# A helical minibinder against a FlgA C-terminal domain-containing protein

The target is a flagella basal body P-ring formation protein FlgA C-terminal domain-containing protein from Pseudomonadota. Its site is a helical patch bordered by loops and a piece of strand, mixing small nonpolar residues with histidines and acids.

Target: MRGPLALLAALAVIAPAQAHRGHDSLAVVTLADGKVTVSHRFEAHDIEPALAKIAPQAQTSLDDPAAMAALRSYIQRRFVLTIDGKPVPLTYATTDLSHAEVRIDYTGRAPRKPKSVAIRSTVLTDVYRGQVNQVNVRQGNVVKSLTLRGAGTGSVTLG

Starting binder, 63 residues forming two helices joined by a loop: MSPALRAEARKLIVQYRRFLLVFEHYLEKNGGRIDPDSRHGKYFAAKFRRYRDRFESIRRRAQ

A model of the two together, with the target as the first chain:
């Protein structure tokens, strides 16, 4: 792909897509060896326009470091993880923009044998009506799923 | 072209290639289709226009 102007012509001939429904995101919570990782995954066409509300003092662009810093803080405020009844502080680890989806990872500490995981996520619910936040909690071969809307709370039992 | 402008151009190319991956995967998930009047169509059209303008700015400044 060499010339940017040729791509605009391609958009003009594409047939209409089906009407889109709601917006969704995925958070993958992985528990292993006394640690937890939360990987937040977004479609770029959902998260980049959302930066206008999330980072009003920055450019609405995934290419803008200030917008991305605001996004990381926003996610941290709106995603709350509780394991065995205790809140888990999450620390930003990395952002991966090398894929079609935007991936933003956080880490924390967890019990070595966690029994329950509770999650509150209101990420993007202030930006998109109908936002759905999917959460997969993984421990070894076990995967438990939550579908969160609105007030955005749910829990799973492990073990 | 100046070393600073060359570095700027290289950075822009990397950002544009990442955006093309986003566009390709969107088309793949949607059967090769995009409605130009939809939210998604407007998003991609606006992004292509912005990248076009940024490349043109570098080209003009390289003269």
């Amino acid at each position: 792909m060499r010339g940017p102007l040729a791509l605009l012509a391609a958009l003009a001939v594409i047939a209409p897509a089906q009407a889109h429904r709601g917006h969704d995101s995925l958070a993958v919570v992985t528990l292993a060896d006394g640690k937890v990782t939360v990987s937040h995954r977004f479609e770029a066409h959902d998260i980049e326009p959302a930066l206008a509300k999330i980072a009003p003092q920055a450019q609405t662009s995934l290419d803008d470091p200030a917008a991305m810093a605001a996004l990381r803080s926003y996610i941290q405020r709106r995603f709350v993880l509780t394991i065995d009844g205790k809140p888990v502080p999450l620390t930003y680890a990395t952002t991966d923009l090398s894929h079609a989806e935007v991936r933003i990872d956080y880490t924390g500490r967890a019990p070595r044998k966690p029994k329950s995981v509770a999650i509150r996520s209101t990420v993007l619910t202030d930006v998109y009506r109908g936002q759905v936040n999917q959460v997969n909690v993984r421990q070894g071969n076990v995967v438990k799923s939550l579908t969160l809307r609105g007030a955005g709370t749910g829990s799973v039992t492990l073990g | 072209m100046s070393p600073a402008l060359r570095a700027e151009a290289r950075k822009l190319i990397v950002q544009y290639r990442r955006f093309l991956l986003v566009f390709e995967h969107y088309l793949e998930k949607n059967g090769g289709r995009i409605d130009p009047d939809s939210r998604h169509g407007k998003y991609f059209a606006a992004k292509f226009r912005r990248y076009r303008d940024r490349f043109e700015s570098i080209r003009r400044r390289a003269q």

All structures and binding effects here are computed estimates, untested by experiment. Each design makes replacements in the binder that leads at the time, the incumbent, and is compared with it.

## Aromatic side chains on the starting interface

The first design combines Y43N and F44L in the second helix. The binder's Tyr43 lies against the target's His45, Glu48 and Pro49 and hydrogen-bonds to Glu48, while its Phe44 also leans on His45. Predicted binding worsens sharply, and no reliable pose emerges. Removing both rings probably strips the cover from the helical patch, though their shares cannot be separated.

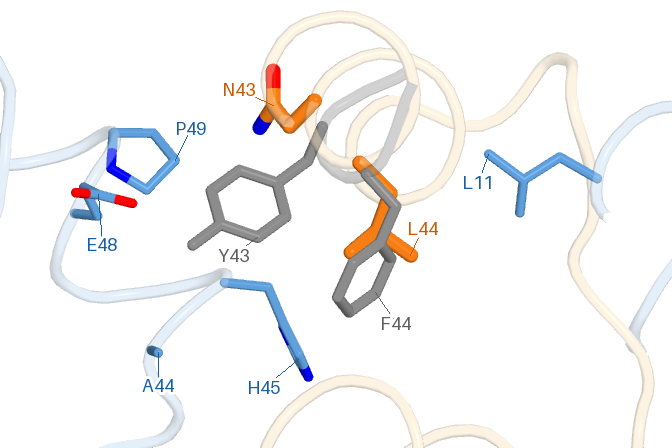
Y43N and F44L on the earlier pose, near the target's Ala44, His45, Glu48 and Pro49, with old side chains gray, new ones orange and target residues blue. Here and below, any dashes link polar atoms that lie close in one sampled model; the text counts only contacts that most of the models share.

Next come L27Y, at a first-helix position without steady target contact, and F48K, where the second helix's phenylalanine rests on the target's Leu8. Per the model, binding moves downward, and the binder's placement is uncertain. Lysine is a poor partner for leucine, but a bulkier residue at 27 could also disturb the binder's own packing.

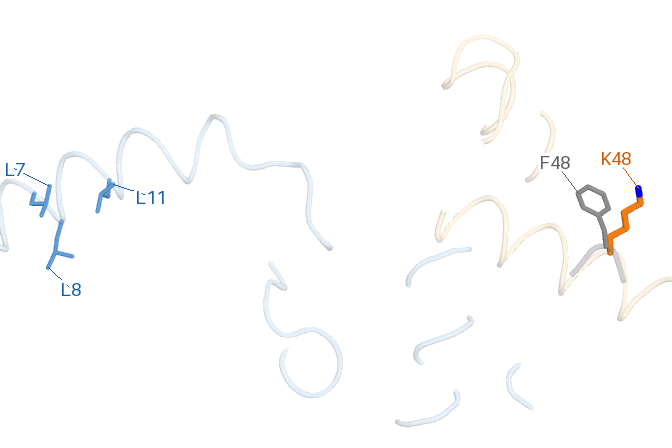
F48K near the target's Leu7, Leu8 and Leu11.

## The first helix and the connecting loop

R10E and V22Y both fall in the first helix. Arg10 has no lasting target contact, and Val22 sits against the target's Ala44 and Ala100. This variant is expected to bind much more strongly, and it becomes the incumbent. Tyr22 keeps both alanines, reaches the target's Leu62 and Val102, and hydrogen-bonds to the backbone of Leu97. The pose shifts, and the binder's Tyr51 and Arg54 let go of the target's Asp63. Tyrosine plausibly fills a nonpolar hollow too large for valine, although Glu10, which finds no steady partner, may contribute indirectly.

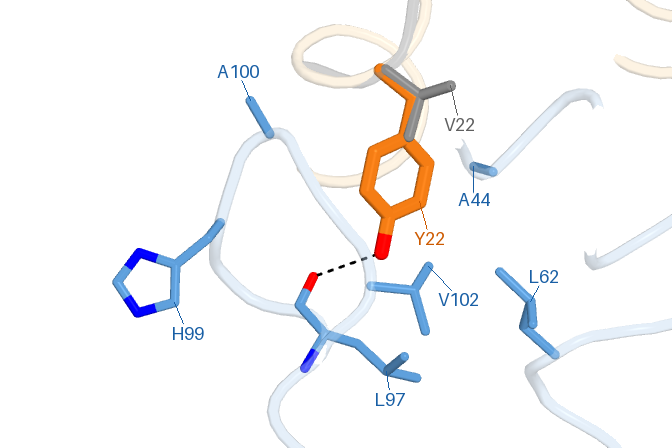
V22Y among the target's Ala44, Leu62, Leu97, Ala100 and Val102, with the old binder laid onto the new pose.

In the loop, R33Y and D37N replace two residues that make no consistent contact with the target. The pair seems inconsequential for predicted binding, and the incumbent stays. Neither new side chain engages the target, which may explain why both charges can go.

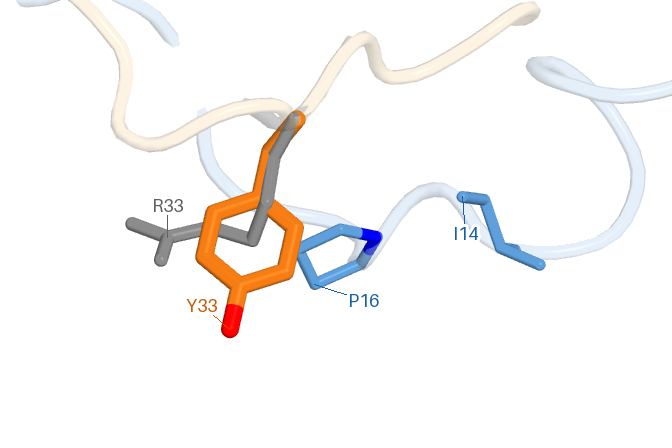
R33Y near the target's Ile14 and Pro16, with the old binder laid onto the new pose.

The following design pairs R33Y with H25R. The binder's His25 hydrogen-bonds to the target's Glu43 and touches Ala100. Here modelled binding worsens. Arg25 keeps both neighbors and forms salt bridges with the target's Glu43 and Glu101, while Tyr33 meets its Val13, so the contacts do not explain the loss. Since R33Y was tolerated before, suspicion falls on Arg25, whose exposed ion pairs may not repay the cost of ordering a long side chain.

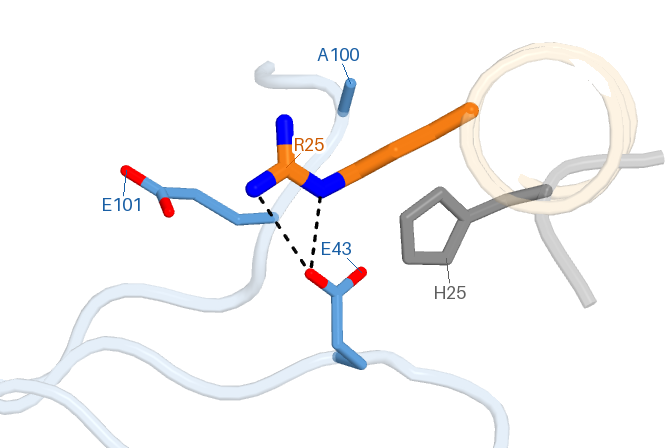
H25R beside the target's Glu43, Ala100 and Glu101.

R18M and R50Y remove an arginine from each helix. Arg18 forms a salt bridge with the target's Asp63 and lies along Leu97, whereas Arg50 has no steady partner on the target. Computed binding moves steeply downward, with no dependable pose. Methionine could keep the nonpolar contact but not the ion pair, a plausible cause that cannot be separated from R50Y.

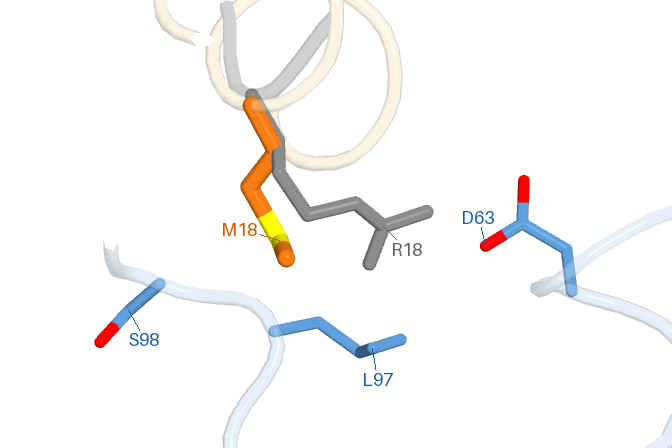
R18M on the earlier pose, near the target's Asp63, Leu97 and Ser98.

K29E, made alone, reverses the charge of a first-helix lysine that pairs with the target's Glu43. The variant is predicted to bind far more weakly than the incumbent. Glu29 finds no partner and the pose shifts. The binder's Arg18 loses the target's Asp63, and Tyr22 trades its hold on Leu62 and the Leu97 backbone for hydrogen bonds to the target's His45, which the binder's His40 now also bonds. Turning attraction into repulsion at Glu43 probably unseats the helix.

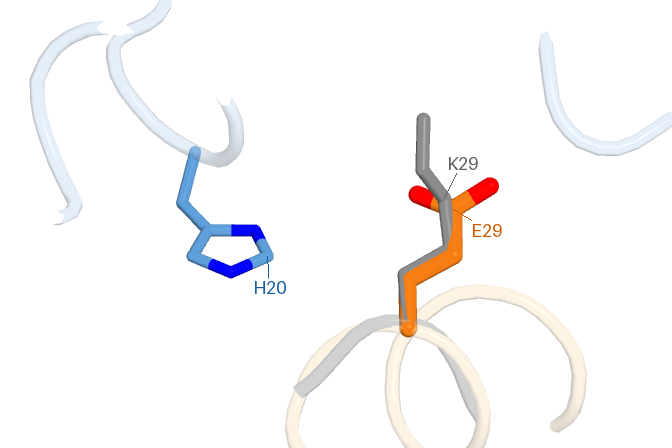
K29E with the target's His20, the old binder laid onto the new pose.

L21R changes a first-helix leucine that only grazes the target's Ser98 and Ala100. In the model it proves favorable to binding, and this design becomes the incumbent, carrying R10E and V22Y with it. The pose shifts, but the binder's Arg21 merely brushes the target's Leu97 and Ser98, so no new contact accounts for the gain. A charged side chain may simply suit this edge of the interface better than leucine.

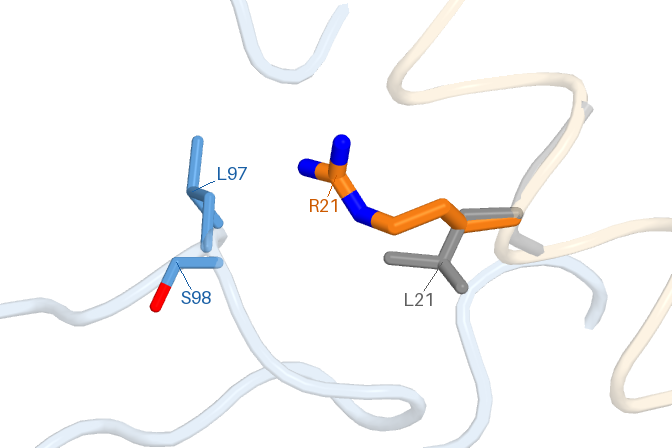
L21R near the target's Leu97 and Ser98, with the old binder laid onto the new pose.

## The second helix opposite His45

R39Y replaces an arginine that forms a salt bridge with the target's Asp46, hydrogen-bonds to the His45 backbone, and both bonds to and rests on Tyr128. Binding, as computed, worsens greatly. In a shifted pose, Tyr39 lies only against the target's Pro49. A neutral ring apparently cannot stand in for a guanidinium group, which supplies charge and hydrogen-bond donors in several directions.

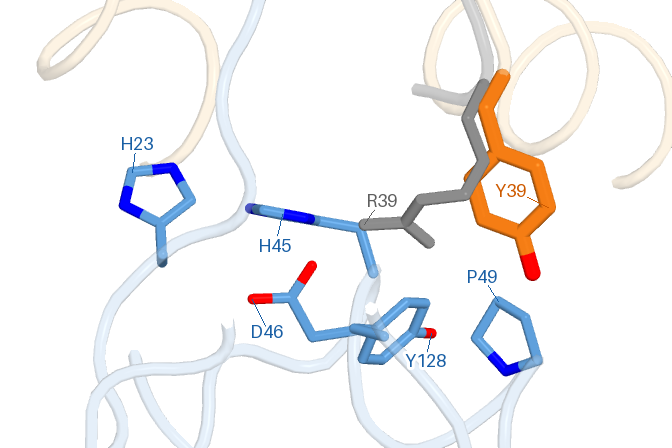
R39Y with the target's His23, His45, Asp46, Pro49 and Tyr128.

Y16F and Y43F each remove a hydroxyl. The binder's Tyr16 now has no steady target contact, while Tyr43 still covers the helical patch and bonds to the target's Glu48. Per the model, binding falls a long way. Phe16 stays out of contact, and Phe43 keeps the packing and adds the target's Ala44 but cannot make the hydrogen bond. The pose shifts, with extra packing by the binder's Tyr22 and Lys47. The missing bond to Glu48 is the likeliest cause, though Y16F is not excluded.

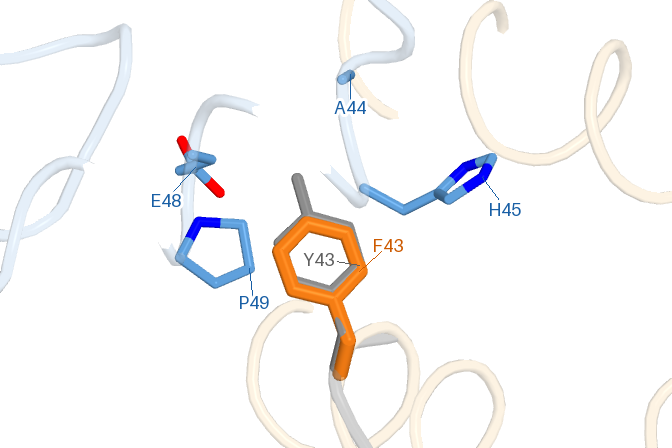
Y43F over the target's Ala44, His45, Glu48 and Pro49, with the old binder laid onto the new pose.

H40M and F55G both lie in the second helix, where His40 leans on the target's His45 and Phe55 has no regular target contact. This variant is expected to bind much more weakly. Met40 still meets His45, and Gly55 just grazes the target's Leu5. Elsewhere the binder's Tyr22, Lys47 and Tyr51 gain contacts with the target's Val102, Glu48 and Asp63, respectively. Glycine may weaken the helix, or methionine may fit poorly; this design cannot tell which.

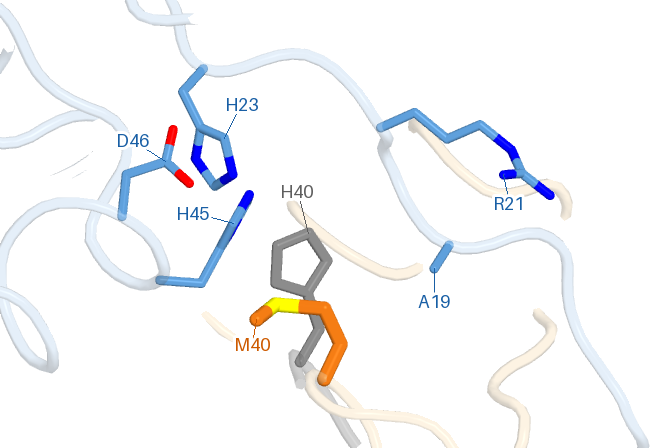
H40M near the target's Arg21, His23, His45 and Asp46.

## The loop and the start of the second helix

R33K shortens a loop residue that now lightly touches the target's Ile14 and Pro16. It appears to make no real difference to predicted binding, so the incumbent stands. The pose shifts and Lys33 has no steady contact, suggesting that those glancing touches are worth little.

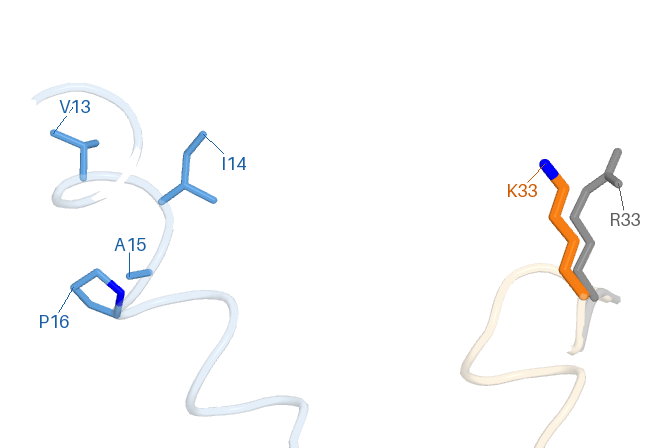
R33K near the target's Val13, Ile14, Ala15 and Pro16.

Next door, I34L swaps a loop isoleucine with no stable target contact for its isomer. Modelled binding holds, and the replacement is not kept. Leu34 skims the target's Leu11 in a shifted pose, presumably too lightly to matter.

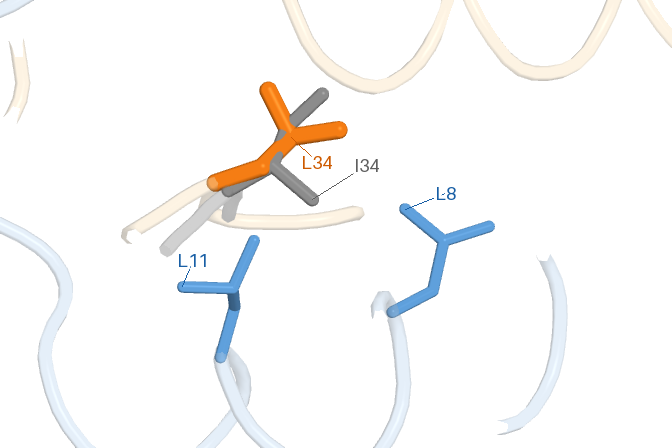
I34L near the target's Leu8 and Leu11, with the old binder laid onto the new pose.

H40M now comes alone, again replacing the ring that rests on the target's His45. Computed binding moves far downward. Met40 keeps that contact, the pose shifts, and the binder's Tyr22, Lys47 and Tyr51 make the same gains as before. H40M is therefore enough for a large predicted loss without F55G. The contacts do not show why, but a flat, polar imidazole may suit this histidine-rich corner better than a flexible thioether.

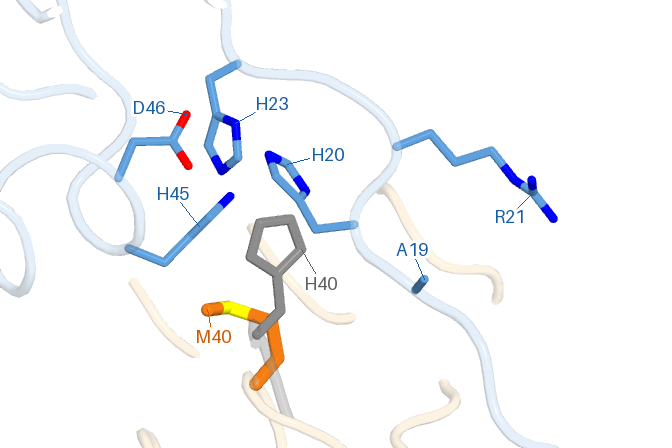
H40M among the target's His20, Arg21, His23, His45 and Asp46.

## Aromatic positions along both helices

Y16D and Y22E put acids in the first helix. Tyr16 has no steady hold on the target, while Tyr22 sits among the target's Ala44, Leu62 and Ala100 and bonds to the Leu97 backbone. The variant is predicted to bind far more weakly, and no trustworthy pose is found. Burying a carboxylate in that nonpolar hollow should be costly, although Asp16 may also destabilize the helix.

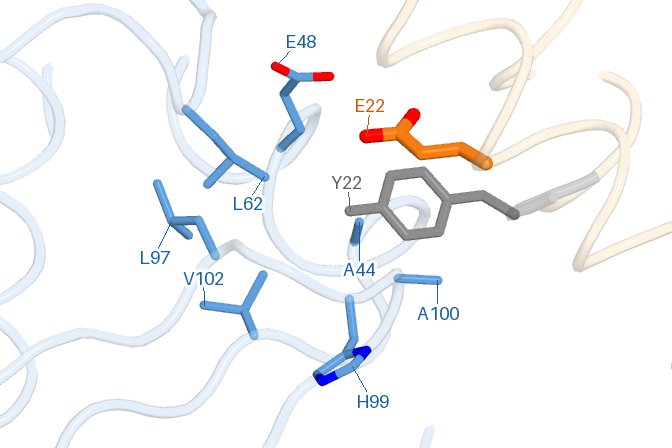
Y22E with the target's Ala44, Leu62, Leu97, Ala100 and Val102.

F48M and F55Y replace second-helix phenylalanines, neither in steady contact with the target in the incumbent. The model finds the pair unfavorable to binding. Met48 stays clear of the target, Tyr55 settles on its Leu5 and Leu8, and the binder's Gln15 gains a hydrogen bond to the target's Asp63. These additions do not explain a loss; perhaps the phenylalanines support the binder's own fold.

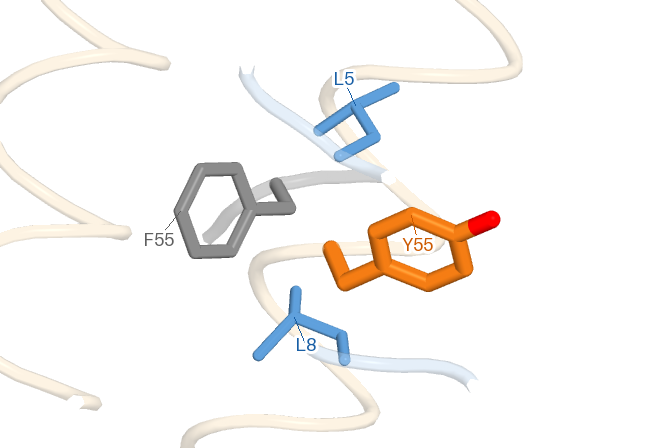
F55Y beside the target's Leu5 and Leu8.

F23L in the first helix is combined with D35L in the loop, both at positions currently without lasting target contact. Predicted binding worsens. The pose shifts, with Leu23 making no steady contact and Leu35 only brushing the target's Val13 and Ala15. The cause may again be internal, such as looser packing between the helices or the loss of an aspartate that steadies the turn.

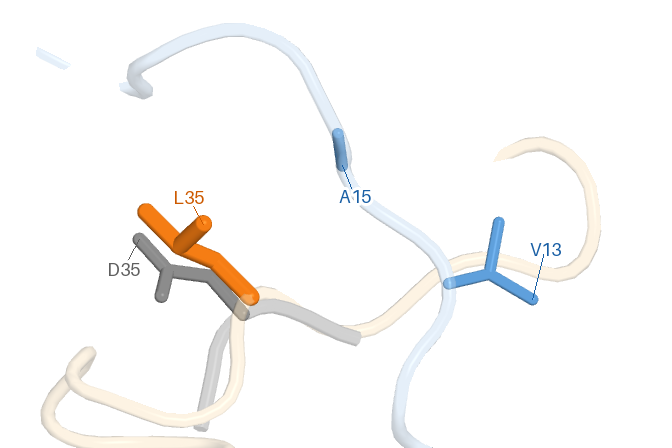
D35L near the target's Val13 and Ala15, with the old binder laid onto the new pose.

## The interface as a whole

The best design carries R10E, L21R and V22Y. It has a confidently modelled interface and is predicted to bind much better than the starting binder.

Final binder: MSPALRAEAEKLIVQYRRFLRYFEHYLEKNGGRIDPDSRHGKYFAAKFRRYRDRFESIRRRAQ

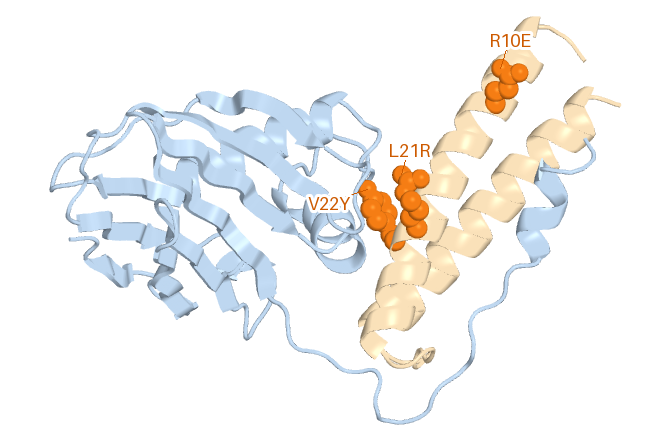
The final complex, with the target pale blue, the binder pale orange and the side chains that differ from the start as orange spheres.

On the first helix, the predictions favor tyrosine at 22, its ring among the target's Ala44, Leu62 and Ala100 and its hydroxyl at the Leu97 backbone. Polar residues flank it: Lys29 and His25 face the target's Glu43, and Arg18 faces Asp63. At the edge, position 21 does better with arginine than leucine.

On the second helix, they favor Arg39 for the target's Asp46, His45 backbone and Tyr128, and histidine at 40 against His45. The binder's Tyr26, Tyr43 and Phe44 also surround that histidine, with the Tyr43 hydroxyl and Lys47 engaging the target's Glu48. The support for positions 29, 39 and 40 comes from single replacements, while that for 18, 22, 25, 43 and 44 comes from pairs and is less certain.

Loop positions 33, 34 and 37 tolerate the changes tried. The predictions argue against an acid at 22 or 29, smaller residues in place of the rings over the target's His45, and casual changes to aromatic residues that may brace the fold. Added contacts alone are a poor guide, since several designs gain them while losing predicted binding.